Researcher: This site on BamE, an outer membrane protein assembly factor from Cytophagales, mixes greasy and charged side chains across strands and loops. How can an antibody Fv cover the former without stranding the latter?

The target: MKIIKNSFWVVALFLSLIGCTSAPDRIGDLDLKKWRSDRGGCEGIRKNQLADFKKIESQLLNKHIDEVGQLLGRPDIHQLGGRDQKFYVYFFEKGTHCTDITKKSEGQKVILRFNAIGYLAEVTHQTKPL

The starting Fv: VH: EVQLVQSGAEVKKPGSSVKVSCKASGYTSTLHKIHWVRQAPGQSLEWIGYINPKKGKTDYNQKFKNRATLTVDNPTNTAYMELSSLRSEDTAFYYCVNMRTNKDYWGQGTLVTVSS VL: DIQLTQSPSTLSASVGDRVTITCRASESLGDYLVSDATWFQQKPGKAPKLLMYASSNLRSGVPSRFSGSGSGTEFTLTISSLQPDDFATYYCQQLFTAPISFGQGTKVEVK

Predicted complex (target, then binder):
């Protein structure tokens, strides 16, 4: 009886902790904890994650912008496009944006476009200054 | 997989209202965003609006904002579209749709006929 | 509001023909990163079925004879070799801004 009560409280606490940490630590081979820790690609971690990111891109399709933000963390650039379009930009590479966010950067980056109903619609990789 | 089952055809008089139901089924416990689209016989599709059942949030095509009401009953996983002040031009098939970027789940459609 | 105009409205074709349908938006559907036309197929008595999204991407299970392209104000759907199952009405849709809008449709019918 007491042992079952203690196990019940531990299980309840454990289930509560699981619910509070709903964001996964990984998608395929992409380590999301390391990804989120390297804001702007400025610590050199995201540079090594480009191939793993490309492998999971199709899994991000049809996800709502809130879910993508939970998985990948705050975008390095959050740009409102024309009308109802939204763009999340994540840098893989260190660049001028790491020392001066107001300057366009040629670092390798991914641009995620969300459509008017709030779902990821396109993924674009580029080095064009942004 | 999501299946959307709509209420049956309705015949209405001008000036009255209609309420079309859309019951979601499948292994999801939460009704996702439901869009409502209509199609007059032989004509194109027209977006009415959507409802997000988690937050009760709606967005309407301005054309319908004063006449259309989108609601949801979460315990039954059922969405509703009510259209008031009916006119003959409102004669159409009314669809509920779970619409995303590359996934679409359509109800079977509900014919609403408005005639005197 | 964005109007979508399809051309042609009706197209008579034979099995094996190359078919091209154009969708023109009344205003640009965004800047250089936006390519947001969606295409649906509808057969009589049935709800529409998604074929393509973001201008050029096939929905899973759609035959590779379907292709799409375009940006800005002009988008195309091409069927490289028309099959019996492809006689239907095709609609474009924009997901650029609310209200979401559709083209008036292109009926592809037997010649």
């Amino acid at each position: 009886m007491k042992i079952i009560k203690n196990s019940f409280w531990v299980v309840a606490l454990f289930l509560s902790l699981i619910g509070c940490t709903s964001a996964p630590d990984r998608i395929g081979d992409l380590d999301l904890k390391k990804w989120r820790s390297d804001r702007g690609g400025c610590e050199g971690i995201r540079k090594n994650q480009l191939a793993d990111f490309k492998k999971i891109e199709s899994q991000l399709l049809n996800k709502h912008i809130d879910e993508v933000g939970q998985l990948l963390g705050r975008p390095d650039i959050h740009q409102l496009g024309g009308r109802d379009q939204k763009f999340y930009v994540y840098f893989f590479e260190k660049g001028t944006h790491c020392t001066d966010i107001t300057k366009k950067s040629e670092g390798q980056k991914v641009i995620l476009r969300f459509n008017a109903i709030g779902y990821l619609a396109e993924v674009t990789h580029q080095t064009k200054p942004l | 997989e999501v299946q959307l089952v709509q209420s049956g055809a309705e015949v209405k008089k001008p000036g009255s209202s209609v309420k079309v139901s859309c019951k979601a089924s499948g292994y999801t416990s939460t009704l996702h965003k439901i869009h409502w689209v209509r199609q007059a016989p032989g004509q194109s599709l027209e977006w009415i609006g959507y409802i997000n059942p988690k937050k009760g949030k709606t967005d309407y095509n301005q054309k319908f904002k004063n006449r259309a009401t989108l609601t949801v009953d979460n315990p039954t996983n059922t969405a509703y579209m009510e259209l008031s002040s009916l006119r003959s031009e409102d004669t159409a098939f009314y669809y509920c749709v779970n619409m995303r970027t590359n996934k679409d789940y359509w109800g079977q459609g509900t014919l609403v006929t408005v005639s005197s | 509001d964005i109007q979508l105009t399809q051309s042609p409205s009706t197209l008579s074709a034979s099995v094996g023909d190359r078919v091209t349908i154009t969708c023109r938006a009344s205003e640009s559907l965004g800047d250089y990163l936006v390519s947001d036309a969606t295409w649906f197929q509808q057969k009589p008595g049935k709800a529409p079925k998604l074929l393509m999204y973001a201008s050029s991407n096939l929905r899973s299970g759609v035959p590779s004879r379907f292709s799409g392209s375009g940006s800005g104000t002009e988008f195309t759907l091409t069927i490289s070799s028309l099959q019996p199952d492809d006689f239907a009405t095709y609609y474009c849709q924009q997901l650029f801004t609310a209200p979401i809008s559709f083209g008036q449709g292109t009926k592809v019918e037997v010649k």

Numbering is sequential along each chain. H: and L: mark the antibody's chains; unprefixed residues are the target's.

Modeller: All structures and binding outcomes here are computed, not measured.

Researcher: In CDR-L3, L:Leu95 touches Asn115 and Ile117, and its backbone hydrogen-bonds to Gln85 and Ala116. Does L:p.Leu95Pro push affinity up or down?

Modeller: Far down, by prediction, with no reliable placement. Proline probably distorts that bonded backbone.

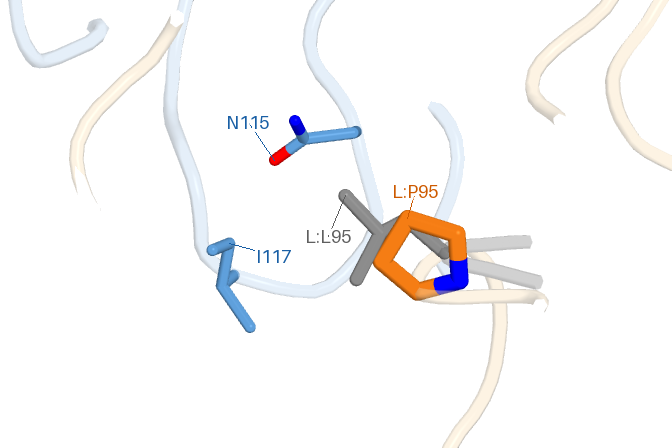
L:p.Leu95Pro near Asn115 and Ile117, overlaid on the earlier pose, with the old side chain gray, the new orange and target residues blue. The close-ups each come from a single predicted structure, whose polar contacts are dashed; the text counts only contacts that most of the models share.

Researcher: L:Tyr32 in CDR-L1 grazes Gln126 and Lys128; framework L:Tyr53 meets Leu61. Suppose L:p.Tyr32Ile and L:p.Tyr53Val are introduced. What happens?

Modeller: Predicted binding weakens, and the pose becomes uncertain. Either lost ring could be responsible.

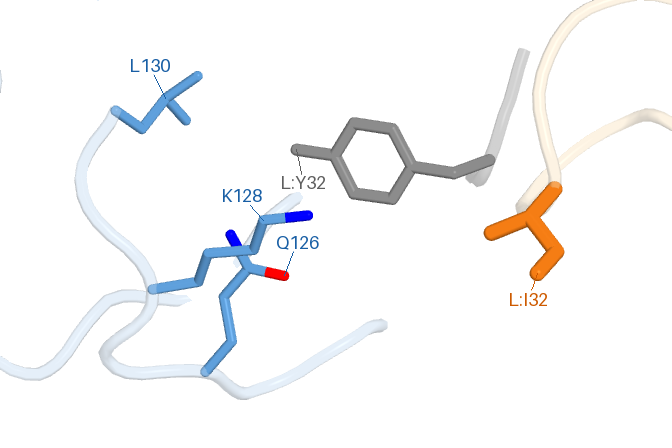
L:p.Tyr32Ile near Gln126, Lys128 and Leu130, overlaid on the earlier pose.

Researcher: L:Ala98's backbone hydrogen-bonds to Asp84. Is L:p.Ala98Leu a gain or a loss?

Modeller: A predicted gain, making this the reference, our running best. Leucine keeps the bond and reaches Ala116, probably burying more nonpolar surface.

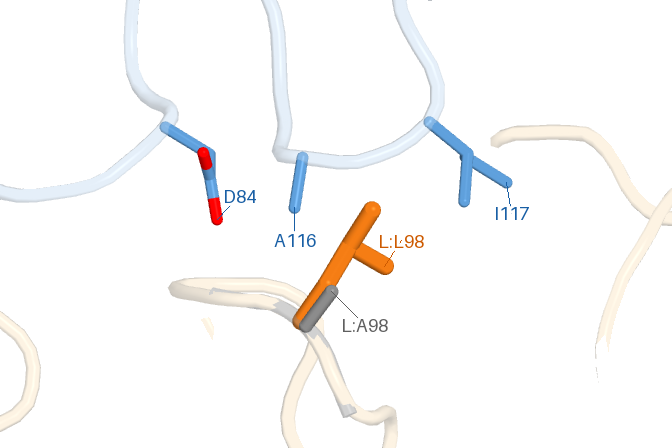
L:p.Ala98Leu with Asp84, Ala116 and Ile117.

Researcher: L:Leu33 rests against Phe87, and L:Val34 against Arg113. Which way do L:p.Leu33Phe and L:p.Val34Ala push affinity?

Modeller: Neither direction, the prediction suggests. Phenylalanine also reaches Ile111, Glu122 and Thr124, and alanine's backbone bonds to Arg113 and Glu122, yet these extra contacts bring no evident benefit.

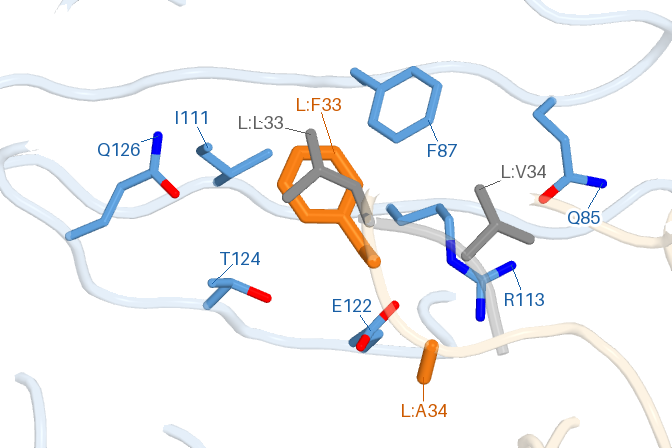
L:p.Leu33Phe and L:p.Val34Ala with Phe87, Ile111, Arg113 and Glu122.

Researcher: H:Lys33 in CDR-H1 hydrogen-bonds to Ile117's backbone. L:Phe96 touches Arg83 and Gln85, bonding to the latter through its backbone. Suppose we introduce H:p.Lys33Arg and L:p.Phe96Tyr?

Modeller: Predicted binding improves, and both enter the reference. Arginine bonds to His64 and forms a salt bridge with Asp66, while tyrosine adds Gly82. H:Thr101 loses its bond to Asn115. This round cannot apportion the credit.

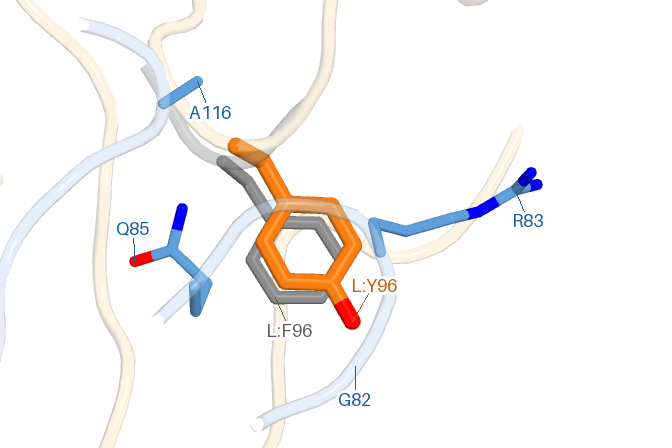
L:p.Phe96Tyr with Gly82, Arg83 and Gln85.

Researcher: In CDR-H3, H:Thr101 hydrogen-bonds to Leu61, Asn62 and Leu120. L:Thr97 touches Arg83 and bonds to Asp84. Are H:p.Thr101Pro and L:p.Thr97Lys a gain or a loss?

Modeller: Neither, as modelled. Proline meets Asn62 and Tyr119, and lysine only brushes Ala116. The binder resettles, with H:Arg33 leaving His64 and Asp66 for Ala116 and Ile117, perhaps offsetting the lost bonds.

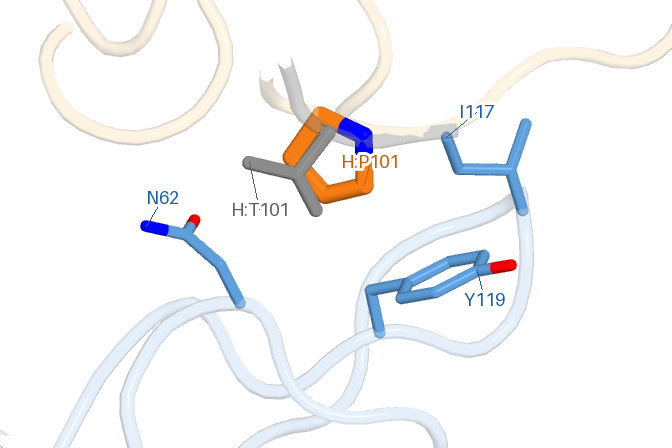
H:p.Thr101Pro near Asn62, Ile117 and Tyr119, with the old binder overlaid on the new pose.

Researcher: Neighbouring H:Asn102 touches Leu61 and bonds to Asn62 through backbone and side chain. Does H:p.Thr101Pro with H:p.Asn102Pro push affinity up or down?

Modeller: Sharply down, in the prediction. The binder moves similarly, and both prolines meet Asn62 without hydrogen bonds. Since the first was tolerated in another pairing, I suspect the second, or the stiffness of both together.

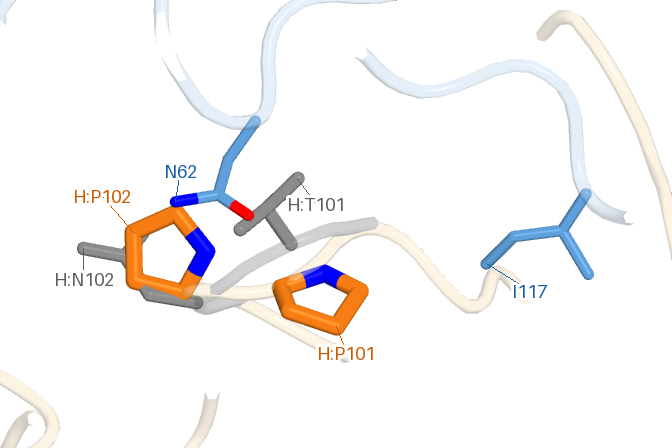
H:p.Thr101Pro and H:p.Asn102Pro near Asn62 and Ile117, with the old binder overlaid on the new pose.

Researcher: L:Leu95 still meets Gln85 and Asn115 through Ile117, and L:Tyr96 meets Gly82, Arg83 and Gln85. What happens with L:p.Leu95Val and L:p.Tyr96Phe?

Modeller: Binding is expected to weaken. Valine keeps Ala116 and Ile117 but loses Asn115 and Gln85; phenylalanine loses Gly82. Valine may be too short, though the missing hydroxyl could also matter.

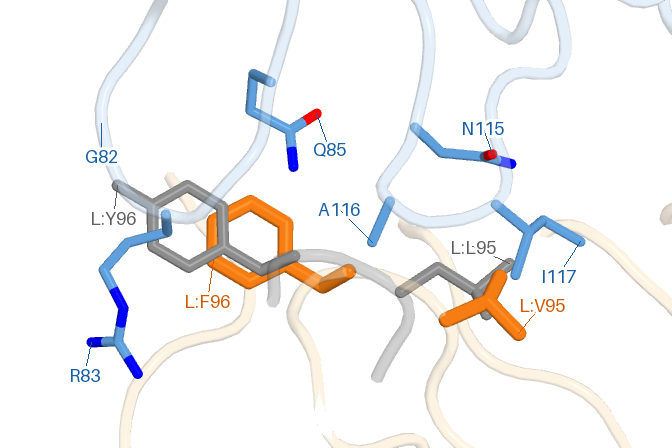
L:p.Leu95Val and L:p.Tyr96Phe with Gly82, Gln85, Asn115 and Ile117.

Researcher: With L:Leu95 against Ile117 and L:Thr97 bonded to Asp84, are L:p.Leu95Ser and L:p.Thr97Phe a gain or a loss?

Modeller: A large predicted loss, leaving no dependable pose. Serine may strip away hydrophobic cover, or phenylalanine may crowd the polar loop.

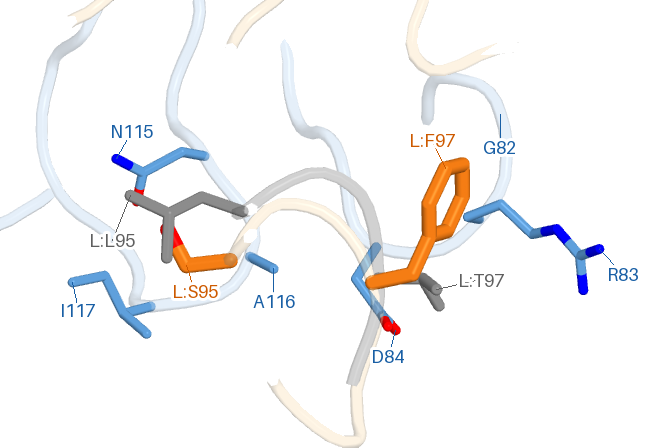
L:p.Leu95Ser and L:p.Thr97Phe near Asp84, Asn115 and Ile117, overlaid on the earlier pose.

Researcher: Returning to the pair over Ile117 and Gln85, where do L:p.Leu95Ile and L:p.Tyr96Leu push affinity?

Modeller: Predicted affinity hardly moves, although the binder repositions. Isoleucine retains Asn115, Ala116 and Ile117, while leucine touches only Gln85. Both backbone bonds to Gln85 disappear, so hydrophobic bulk at L:95 may matter more than they do.

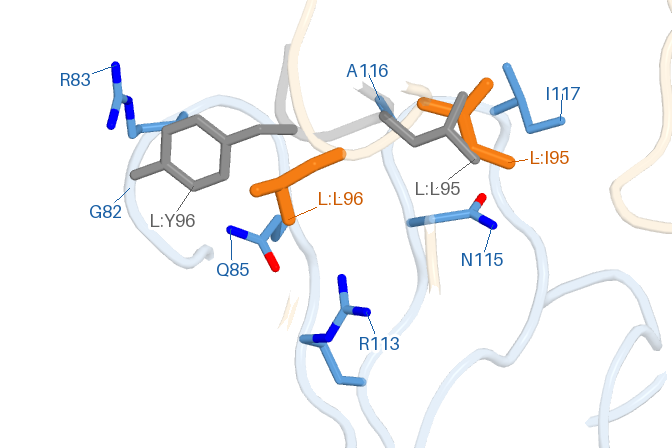
L:p.Leu95Ile and L:p.Tyr96Leu with Gln85, Asn115, Ala116 and Ile117.

Researcher: H:Arg33 engages His64 and Asp66. Suppose H:p.Arg33Thr is introduced alone?

Modeller: Probably little change in predicted binding. Threonine merely skims Tyr119, so the salt bridge seems dispensable. That hints that L:Tyr96 drove the earlier joint gain.

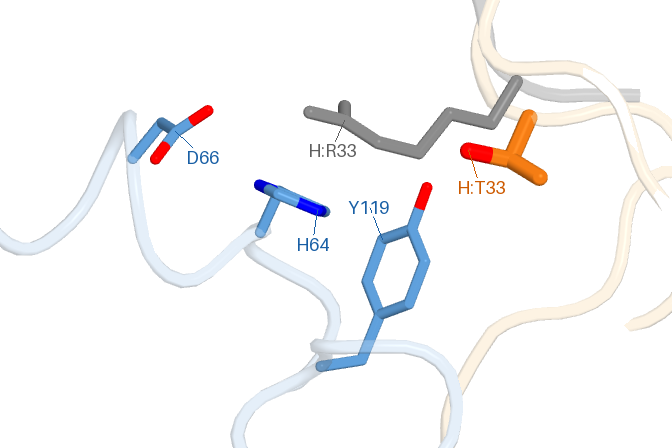
H:p.Arg33Thr with His64, Asp66 and Tyr119.

Researcher: L:Tyr96 lies along Gly82, Arg83 and Gln85. Is L:p.Tyr96Lys a gain or a loss?

Modeller: A large computed loss. The binder shifts, H:Arg33 leaves Asp66, and lysine touches only Gln85. Leucine had equally sparse contact and was tolerated in its pairing, so I suspect positive charge near Arg83 and Arg113.

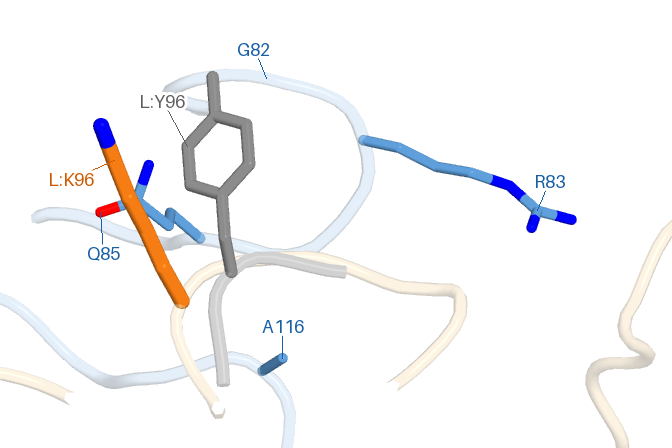
L:p.Tyr96Lys with Gly82, Arg83 and Gln85.

Researcher: H:Asn102 bonds to Asn62, while L:Leu33 now just brushes Phe87, Arg113 and Glu122. Do H:p.Asn102Tyr and L:p.Leu33Phe push affinity up or down?

Modeller: Down, as predicted. Phenylalanine again spreads across the strands, while tyrosine touches Leu61 and Asn62 without hydrogen bonding. Phenylalanine was tolerated in its earlier pairing, so losing asparagine is the likelier cause.

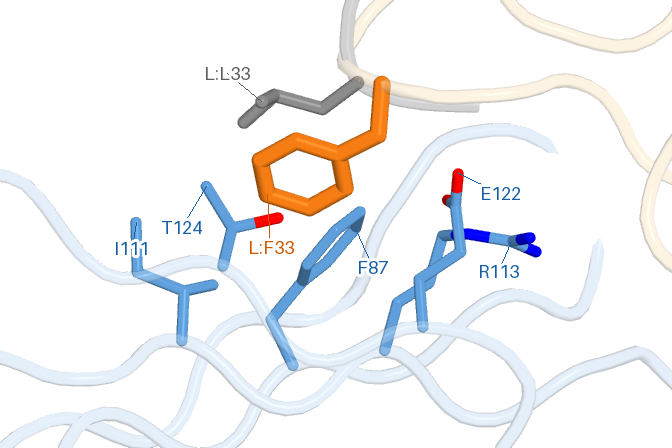
L:p.Leu33Phe with Phe87, Ile111, Arg113, Glu122 and Thr124.

Researcher: L:Asp31 has no lasting target contact, and L:Leu33 only those light touches. Suppose L:p.Asp31Ser and L:p.Leu33Ser are introduced?

Modeller: Predicted binding improves greatly, and both are kept. L:Ser31 bonds to Gln85 and touches Phe87; L:Ser33 bonds to Glu122 through backbone and hydroxyl. Small polar groups may seat the loop better, and removing aspartate could ease repulsion from Glu122, but neither mutation is isolated. H:Arg33 moves to Ala116 and Ile117, as it also does in weaker variants, so that alone cannot explain the gain.

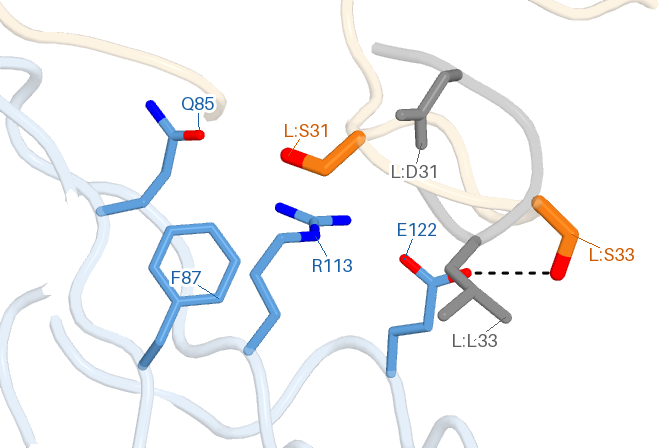
L:p.Asp31Ser and L:p.Leu33Ser near Gln85, Phe87 and Glu122, with the old binder overlaid on the new pose.

Researcher: Which design comes out best?

Modeller: This last reference, with a confidently modelled interface and far better predicted binding than the start. It carries H:p.Lys33Arg, L:p.Asp31Ser, L:p.Leu33Ser, L:p.Phe96Tyr and L:p.Ala98Leu.

Its sequence: VH: EVQLVQSGAEVKKPGSSVKVSCKASGYTSTLHRIHWVRQAPGQSLEWIGYINPKKGKTDYNQKFKNRATLTVDNPTNTAYMELSSLRSEDTAFYYCVNMRTNKDYWGQGTLVTVSS VL: DIQLTQSPSTLSASVGDRVTITCRASESLGSYSVSDATWFQQKPGKAPKLLMYASSNLRSGVPSRFSGSGSGTEFTLTISSLQPDDFATYYCQQLYTLPISFGQGTKVEVK

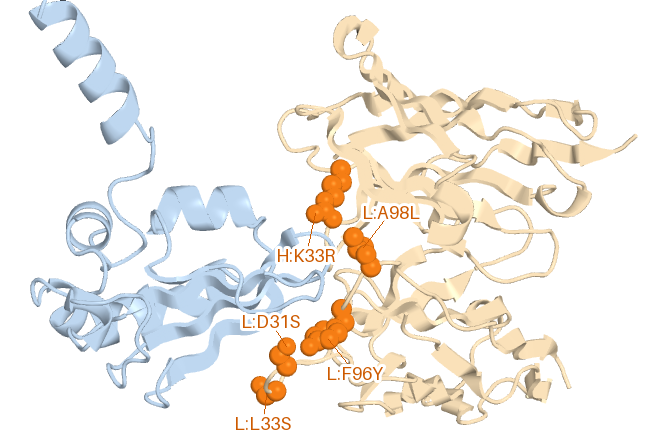
The final complex, with the target pale blue, the binder pale orange and side chains that differ from the start as orange spheres.

Researcher: What does this target want from a binder?

Modeller: The predictions favor an interface carried largely by the light chain. CDR-L3 suits leucine or isoleucine at L:95 against Ile117, an uncharged residue at L:96, preferably tyrosine, beside Gln85, and leucine at L:98 against Ala116. CDR-L1 suits serines at L:31 and L:33, bonding to Gln85 and Glu122, while L:Tyr32 covers Ile111 and Thr124 and L:Asp36 pairs with Arg113. Asparagine appears preferable at H:102 beside Asn62, whereas H:33 is permissive.

The predictions disfavor proline at L:95 and lysine at L:96. Paired mutations also caution against small residues at L:95, proline or tyrosine at H:102, and replacing both L:Tyr32 and L:Tyr53. Extra contacts alone, as with phenylalanine at L:33, do not promise tighter predicted binding.